# Side-chain changes in a minibinder against a Victivallis CBM9 protein

The target was a carbohydrate binding protein with a CBM9 domain, from Victivallis.

Target sequence: MKNLFLLLLFCAATVSGARLFEEAELRRTAVPPAIDGQLEALWFDRAVPYNLGDHNGKLNNLIVENYLTIVRLLWDEEYLYAAFVCSTDAVETRFAKRDDPLYESELCELMLAFPGGSRLLELSIAPNGVIYDALVRWNRDNRIEADASYDIHGLKSAVSLRQSAPGRLVWTAELAIPWKALAPFRPGNGKLLRGNLLRYERLSDPELRSRNVPAAGTGDPAYLPLSLFPTQVRGWAAAPSSLGPLRLTE

Starting minibinder, 68 residues: MSEEEELEEFIEALEAKAEEAAANEGKKIPVRVSSSGLGLGLVDSNAKAIRNATGVFAVLLRDQKEKR

Predicted complex (target, then binder):
């Protein structure tokens, strides 16, 4: 009964989602996944599932109750593959408002370090399939400088959005990122890539905002960043110090 | 029963469970528990987490079934 086994693994990952990972395991696939927004069995049979937790490291039932987010990673010699499965509330009004500020929109994001560590590839995808990609670096004033004119040539992406229950939605993002976009990094068994996978959520409910700690300083209390690797620096969701080890394995 | 029929029955059970949980969501049921405090939060959180996960699982399994 493969499906019961997958359910048990999903539940176990959900319960353990607050634990820190030393490394994320990216397993090689011999068969490329189709990038169409619908996860085939390959993702569940091959990839290690990871829960995203509160980026600031807090134990937070808010996430498992409302914003369950599972990521899976695979690779082959041509691509890094990523899948996000994101639960959310009804979101039609958010997607219809093109003039909303970007930081108030829900996104999934990858941050991937180039060799040498001074530059990052930033890749975001929205539930409507819109892509933002940029070359990012830190300047001397501890500010992120982004070149959004940078485009990842050969990127494949797809999203799907489904109703999972009355008043609940799930959206899935699939990405295939050419390794050429991270040159001179070359994939292989045992290779280490530094990065993070993130989801940004906007809290409209005042009760949920009150549960979202911290609510002061540079942070917006309506803003809930989730990540694979929590930050060691408060308030910096995309800080380079939040990048963790992604280990390529067979 | 075939593997496809077993999968469909399982998906339908998950969908029914998610619908049942959603129908009860708007109801404020007063739950009085011991004044330890910790138990009250865990009970409510577990129910919402199970509701959320069950619906997500049903969607993912339907995607897999459709791609067979």
């Amino acid at each position: 009964m493969k499906n019961l086994f997958l359910l048990l693994l999903f539940c176990a990952a959900t319960v353990s989602g607050a634990r820190l990972f030393e490394e994320a395991e990216l397993r090689r696939t011999a068969v490329p996944p189709a990038i169409d927004g619908q996860l085939e069995a390959l993702w569940f049979d091959r990839a290690v599932p990871y829960n995203l937790g509160d980026h600031n490291g807090k134990l937070n039932n808010l996430i498992v109750e409302n914003y369950l987010t599972i990521v899976r990673l695979l690779w082959d010699e041509e691509y890094l593959y990523a899948a996000f499965v994101c639960s959310t509330d009804a979101v039609e009004t958010r997607f219809a408002k093109r003039d909303d500020p970007l930081y108030e929109s829900e996104l999934c994001e990858l941050m991937l370090a180039f060799p040498g560590g001074s530059r990052l590839l930033e890749l975001s995808i929205a539930p409507n399939g819109v892509i933002y990609d940029a070359l990012v670096r830190w300047n001397r004033d501890n500010r992120i400088e982004a070149d959004a004119s940078y485009d990842i040539h050969g990127l494949k992406s797809a999203v799907s959005l489904r109703q999972s229950a009355p008043g609940r939605l799930v959206w899935t993002a699939e990405l295939a990122i050419p390794w050429k976009a991270l040159a001179p990094f070359r994939p292989g068994n045992g290779k280490l890539l530094r990065g993070n996978l993130l989801r940004y959520e906007r809290l409209s409910d005042p009760e949920l905002r009150s549960r979202n700690v911290p609510a002061a300083g540079t942070g917006d209390p309506a803003y809930l960043p989730l990540s694979l690797f929590p930050t060691q620096v408060r308030g910096w969701a995309a800080a380079p110090s939040s990048l963790g080890p992604l280990r390529l394995t067979e | 029963m075939s593997e496809e029929e077993e999968l469909e029955e399982f998906i339908e059970a998950l969908e029914a469970k998610a619908e049942e949980a959603a129908a009860n969501e708007g109801k404020k049921i007063p739950v009085r528990v011991s004044s330890s405090g910790l138990g009250l939060g865990l009970v409510d959180s577990n129910a919402k987490a199970i509701r959320n996960a069950t619906g997500v699982f049903a969607v993912l399994l339907r995607d897999q079934k459709e791609k067979r």

The target site in question had a hydrophobic patch made up of Phe44, Leu68, Ile70, Val85 and Val170. Its polar groups included the acids Asp36, Asp45 and Glu65, the amides Gln38 and Asn51, and the basic Arg72, Arg162 and Arg168.

All structures and binding effects here were predicted by computation, and none was measured. Each round changed several binder residues in the current lead, which at first was the starting design.

## Round 1: positions 7 and 60

The variant with phenylalanine in place of Leu7 and lysine in place of Leu60 was predicted to bind less tightly than the current lead. It enlarged a hydrophobic side chain in helix 1 and put a charge into helix 2. Neither design had a reliable placement on the target, so contacts could not explain the difference.

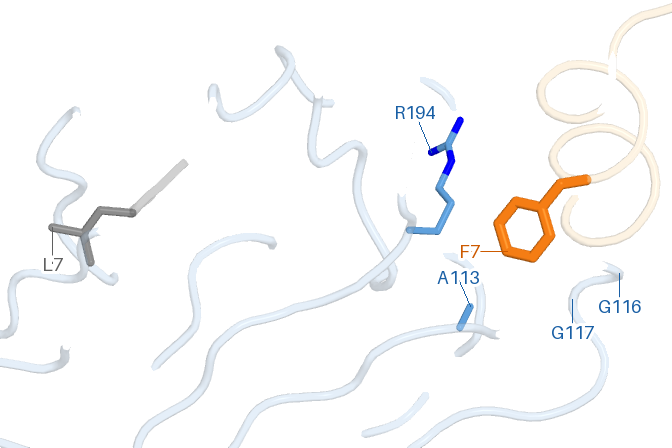
Overlay of phenylalanine in place of Leu7, with the old side chain gray, the new one orange, and target Ala113, Gly116, Gly117 and Arg194 blue. Throughout, dashed lines are the polar contacts of just the one model drawn; the text counts only contacts that most of the models share.

## Round 2: positions 12, 63 and 67

Applied to the starting design, lysine in place of Glu12, threonine in place of Asp63 and arginine in place of Lys67 were predicted to be detrimental to binding. Each helix lost an acid, but again there was no trustworthy complex to interpret.

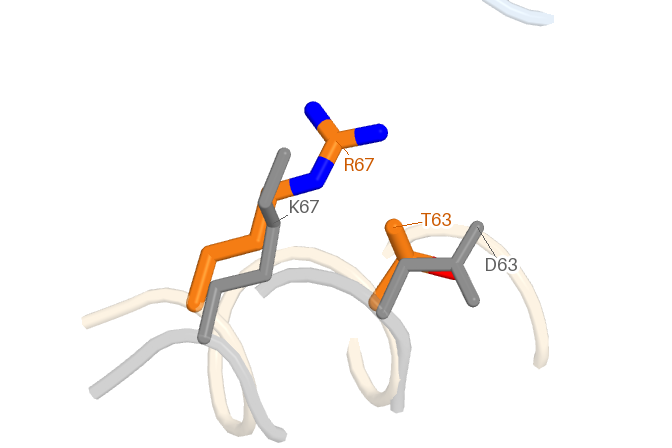
Overlay of arginine in place of Lys67 and threonine in place of Asp63, with no target residue near enough to draw.

## Round 3: positions 59 and 64

With tyrosine in place of Val59 and glycine in place of Gln64, the design ended up a weaker predicted binder. Both changes lay in helix 2, which glycine may have destabilized, though the binding geometry remained unresolved. The starting design stayed the current lead.

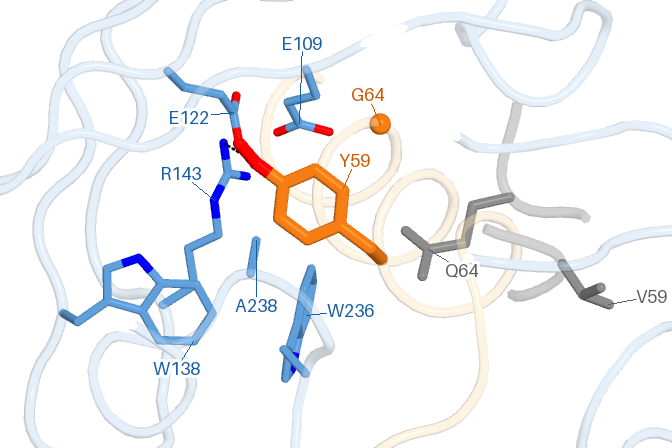
Overlay of tyrosine in place of Val59 and glycine in place of Gln64, with target residues including Trp138, Arg143 and Trp236.

## Round 4: positions 19 and 41

For the variant with aspartate in place of Glu19 and histidine in place of Gly41, predicted binding improved greatly. The binder now took up a well-defined position. Its Asp19, in helix 1, made no consistent contact, and its His41, in strand 2, only grazed target Asn51 and Glu65.

Such light contacts hardly accounted for the gain. One possibility was that replacing a flexible glycine steadied the strand that met the target, although neither change was tested alone. Both were carried forward.

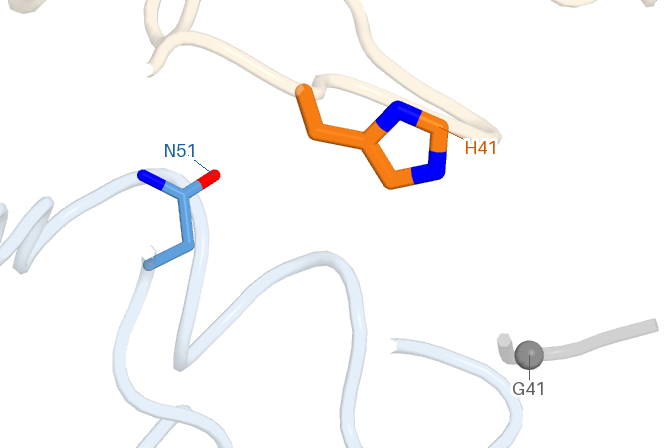
Overlay of histidine in place of Gly41, with target Asn51.

## Round 5: positions 42 and 45

Introducing histidine in place of Leu42 and asparagine in place of Ser45 sharply lowered predicted affinity. In the current lead, Leu42 in strand 2 rested against target Glu65, and Ser45 in the following loop hydrogen-bonded to that same glutamate. The variant had no dependable placement, perhaps because both contacts relied on a close fit that the new side chains could not reproduce.

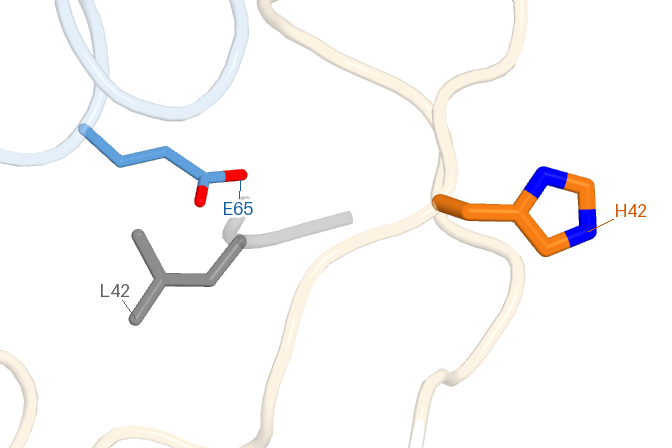
Overlay of histidine in place of Leu42, with target Glu65.

## Round 6: positions 3, 6 and 62

The variant with valine in place of Glu3, arginine in place of Glu6 and glutamate in place of Arg62 was expected to bind more tightly than the current lead. In helix 1, Glu3 had lain against target Phe44, whereas valine covered both Phe44 and Ala41, plausibly a better match for that nonpolar surface. Binder Glu6 had lacked a steady partner, but arginine formed a salt bridge with target Asp45. Position 62 in helix 2 stayed marginal, brushing target Arg162 instead of Gln163.

Elsewhere, binder Val56 shifted from target Val170 to Leu68, and binder Gln64 stopped packing against target Ala41. Binder Lys67 traded a hydrogen bond to the target's Gln38 backbone for contact with its Leu39. The helix 1 changes looked the likeliest contributors, but none was isolated, and all three were carried forward.

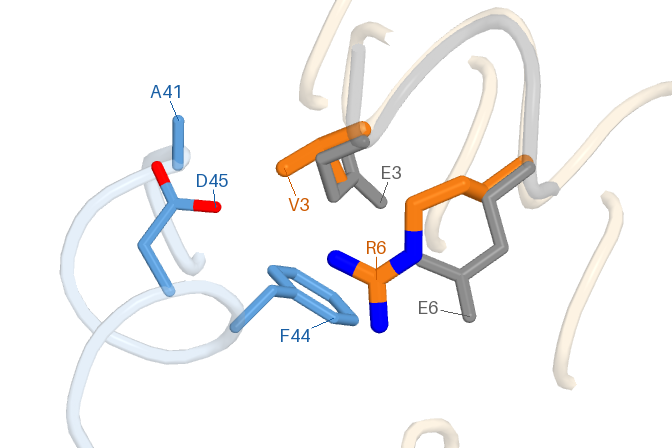
Valine in place of Glu3 and arginine in place of Glu6, with target Ala41, Phe44 and Asp45.

## Round 7: positions 7 and 42

Applied to this new lead, arginine in place of Leu7 and proline in place of Leu42 were predicted to be highly detrimental. Leu7 had lightly touched target Phe44, Leu42 had leaned on target Glu65, and the variant had no settled binding mode. Proline lacks a backbone amide hydrogen and may have distorted strand 2, while arginine brought charge toward a hydrophobic patch.

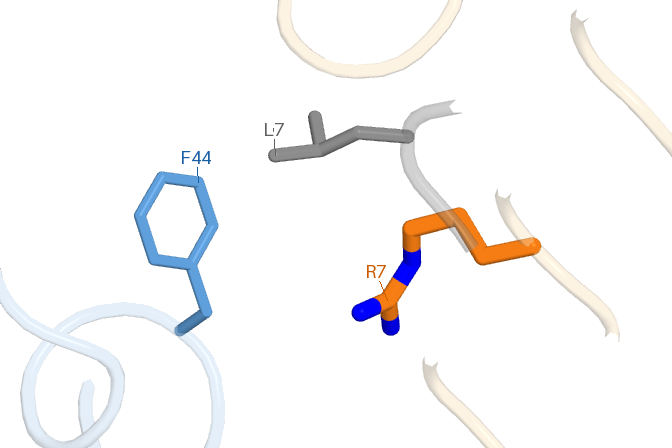
Overlay of arginine in place of Leu7, with target Phe44.

## Round 8: positions 3, 6 and 62

With lysine in place of Val3, lysine in place of Arg6 and glutamine in place of Glu62, the design came out a weaker binder in the prediction. Lys3 only skimmed target Phe44 and Asp45, Lys6 lost the salt bridge to Asp45, and Gln62 lost the faint contact with target Arg162. Positive charge alone was apparently insufficient at position 6, where arginine's reach and forked head may have mattered.

Binder Gln64 regained contact with target Ala41, and binder Lys67 paired with target Glu40. However, the backbone hydrogen bonds from binder Leu38, Gly39 and His41 to target Arg72 and Asn51 disappeared.

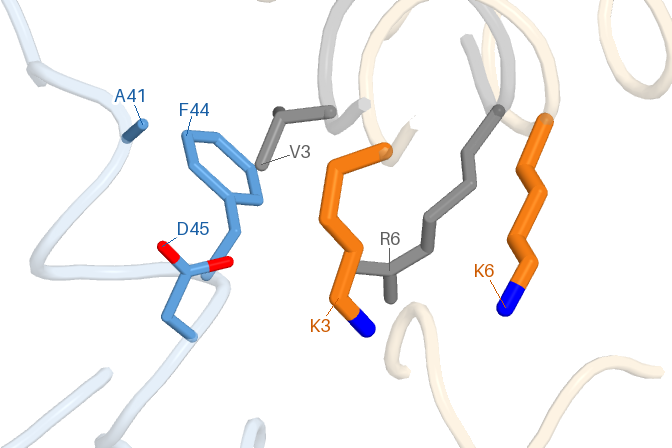
Lysines in place of Val3 and Arg6, with target Ala41, Phe44 and Asp45.

## Round 9: positions 39, 64 and 66

For the variant with asparagine in place of Gly39, arginine in place of Gln64 and threonine in place of Glu66, computed binding deteriorated severely. The backbone of Gly39, in strand 2, had hydrogen-bonded to target Asn51. In helix 2, Gln64 had bonded to the target backbone at Leu39 and Ala41, and Glu66 had engaged target Gln38 and Arg162. No convincing complex remained. A short, neutral threonine could not supply the salt bridge to Arg162, which may have been part of the cause.

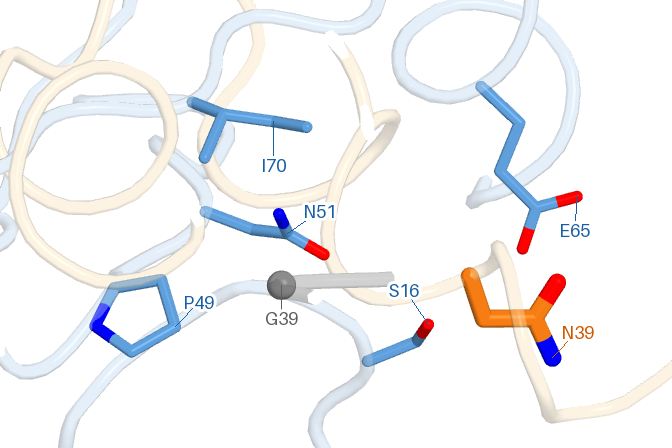
Overlay of asparagine in place of Gly39, with target residues including Pro49, Asn51 and Ile70.

## Round 10: positions 7, 46 and 66

Introducing histidine in place of Leu7, valine in place of Asn46 and aspartate in place of Glu66 greatly reduced modelled affinity. Leu7 and the loop residue Asn46 had only brushed target Phe44 and Leu62, respectively. Aspartate kept the charge of Glu66 but may have been too short to reach target Gln38 and Arg162. The variant's placement was too uncertain to check this.

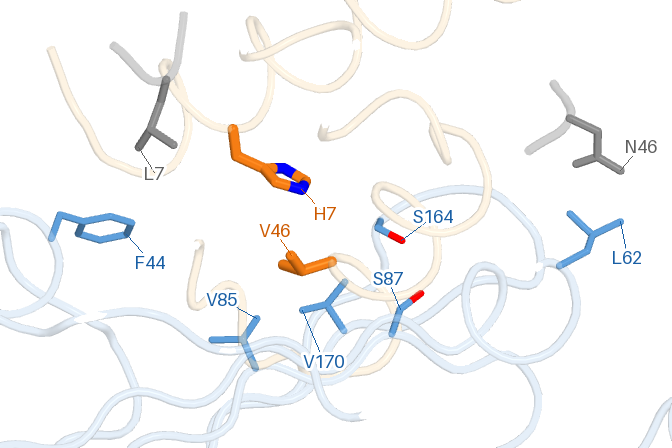
Overlay of histidine in place of Leu7 and valine in place of Asn46, with target residues including Phe44 and Leu62.

## Round 11: positions 7 and 44

The variant with asparagine in place of Leu7 and arginine in place of Asp44 was predicted to bind far less tightly than the current lead. It had no defined position, although Leu7 had merely grazed target Phe44, and the loop residue Asp44 had just reached target Asn61, Leu62 and Glu65. Those contacts did not explain so large a loss, and the binder's own fold may have suffered.

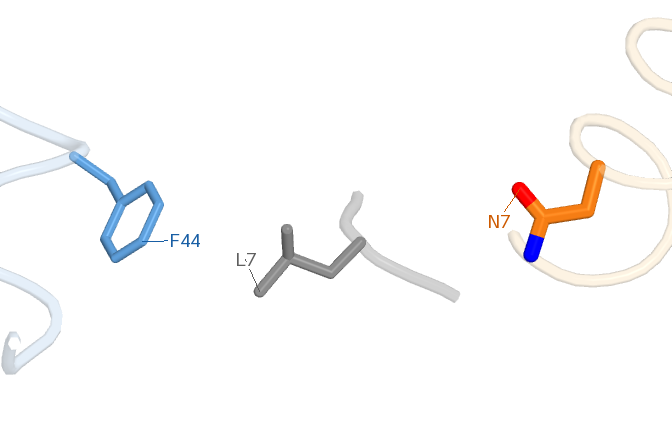
Overlay of asparagine in place of Leu7, with target Phe44.

## Round 12: positions 7, 39 and 67

Applied together, serine in place of Leu7, serine in place of Gly39 and arginine in place of Lys67 were predicted to harm binding badly. Lys67, at the end of helix 2, had formed a salt bridge with target Asp36 while lying along Gln38, Leu39 and Glu40. The variant could not be placed with confidence. Arginine may have fitted that stretch poorly, but losing the leucine beside target Phe44, or the glycine at target Asn51, could equally have been responsible.

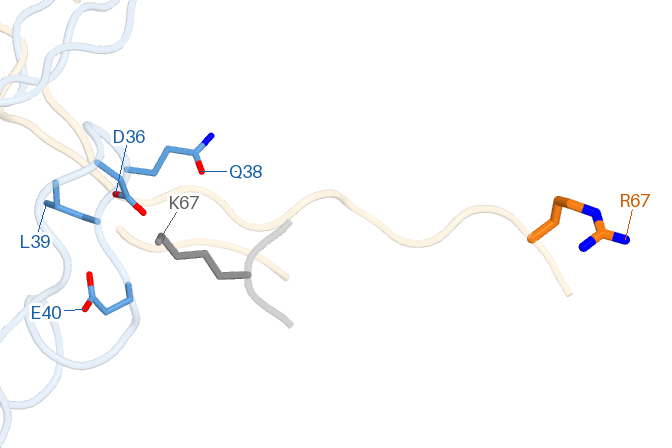
Overlay of arginine in place of Lys67, with target Asp36, Gln38, Leu39 and Glu40.

## Round 13: positions 48, 59 and 63

With glutamate in place of Lys48, aspartate in place of Val59 and threonine in place of Asp63, the design became a much weaker predicted binder. Along helix 2, Lys48 had skirted target Asn66 and Asp205, Val59 had nestled against target Arg162, Ser164 and Val170, and Asp63 had bonded to target Gln38 and Arg162. No clear binding mode survived. Plausible costs were an acid near target Asp205, a partly buried charge at position 59 and a missing salt bridge at 63.

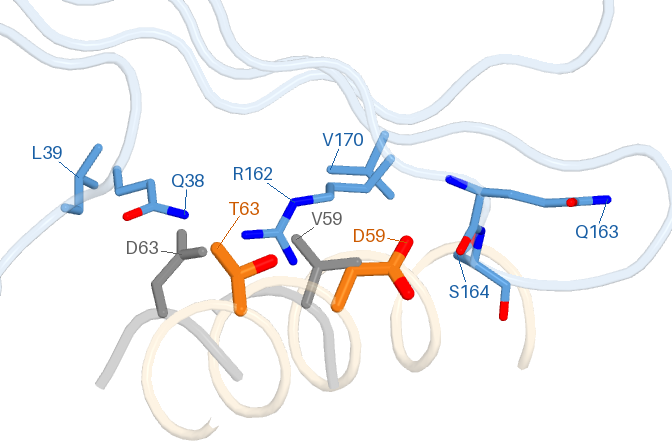
Overlay of aspartate in place of Val59 and threonine in place of Asp63, with target residues including Gln38, Arg162 and Val170.

## Round 14: positions 38, 40 and 63

For the variant with phenylalanine in place of Leu38, tyrosine in place of Leu40 and glutamine in place of Asp63, predicted binding fell steeply. The loop residue Leu38 had made a backbone hydrogen bond to target Arg72, whereas phenylalanine packed against target Phe44. In strand 2, Tyr40 kept the leucine's contact with target Leu68, but neighbouring His41 lost its backbone bond to target Asn51.

Gln63 still lay against target Gln38 and hydrogen-bonded to target Ser160 and the Leu39 backbone, but lacked the aspartate's hydrogen bond to Gln38 and salt bridge to Arg162. The new contacts apparently did not compensate for those lost.

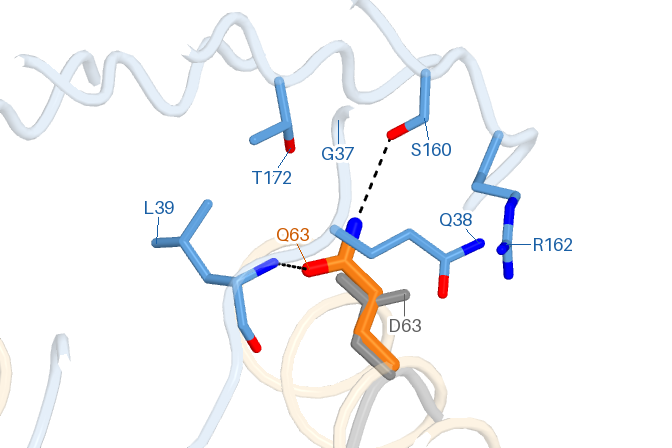
Glutamine in place of Asp63, with target residues including Gln38, Leu39, Ser160 and Arg162.

## Round 15: positions 53 and 55

Introducing aspartate in place of Ala53 and proline in place of Gly55 drastically lowered expected affinity. Ala53 had made glancing contact with target Leu68, as had Gly55 with target Ser164 and Val170. The variant found no reliable position, perhaps because proline disrupted helix 2 and aspartate set a charge beside a hydrophobic surface.

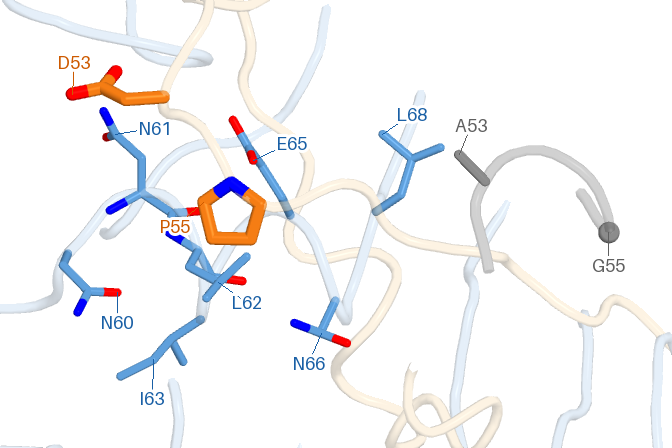
Overlay of proline in place of Gly55 and aspartate in place of Ala53, with target residues including Glu65, Asn66 and Leu68.

## The best design and what the target wants

The best design came from round 6. It carried Val3, Arg6, Asp19, His41 and Glu62, had a confidently modelled interface, and was predicted to bind far better than the start.

Final sequence: MSVEERLEEFIEALEAKADEAAANEGKKIPVRVSSSGLGLHLVDSNAKAIRNATGVFAVLLEDQKEKR

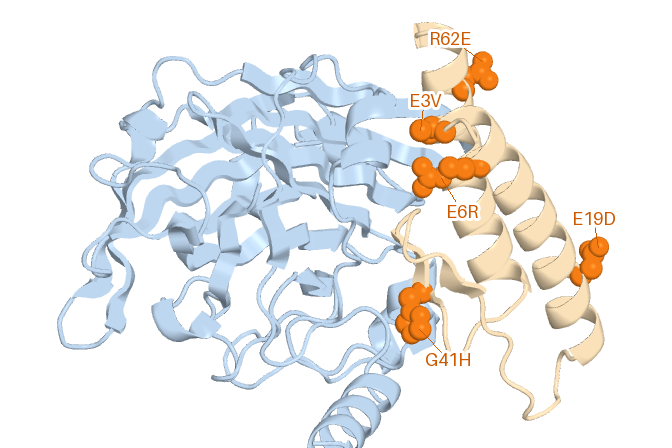
The final complex, with the target pale blue, the binder pale orange and the side chains that differ from the start as orange spheres.

Because changes always came in groups, preferences at single positions remained inferences. In binder helix 1, the predictions favored a small hydrophobe at position 3 against target Ala41 and Phe44, arginine at 6 for target Asp45, and leucine retained at 7.

Around strand 2, they favored keeping binder Leu38, Gly39 and His41, whose backbones bonded to target Arg72 and Asn51, and Leu40 against target Leu68. Binder Leu42, Val43, Ser45 and Ala49 together surrounded target Glu65.

In helix 2, they favored nonpolar Val56, Phe57, Val59 and Leu60 over the target's hydrophobic patch, with polar residues on either side. Binder Asn52 bonded to target Asn66 and Arg168, the acids at 63 and 66 met target Gln38 and Arg162, glutamine at 64 held the target backbone, and lysine at 67 paired with target Asp36.

The predictions disfavored variants with proline in strand 2 or helix 2, charges at nonpolar contacts, or no acid at 63 or 66. Even changes that kept the charge at 6, 66 or 67 appeared only in weaker predicted binders, which suggested matching a side chain's length and shape as well as its charge.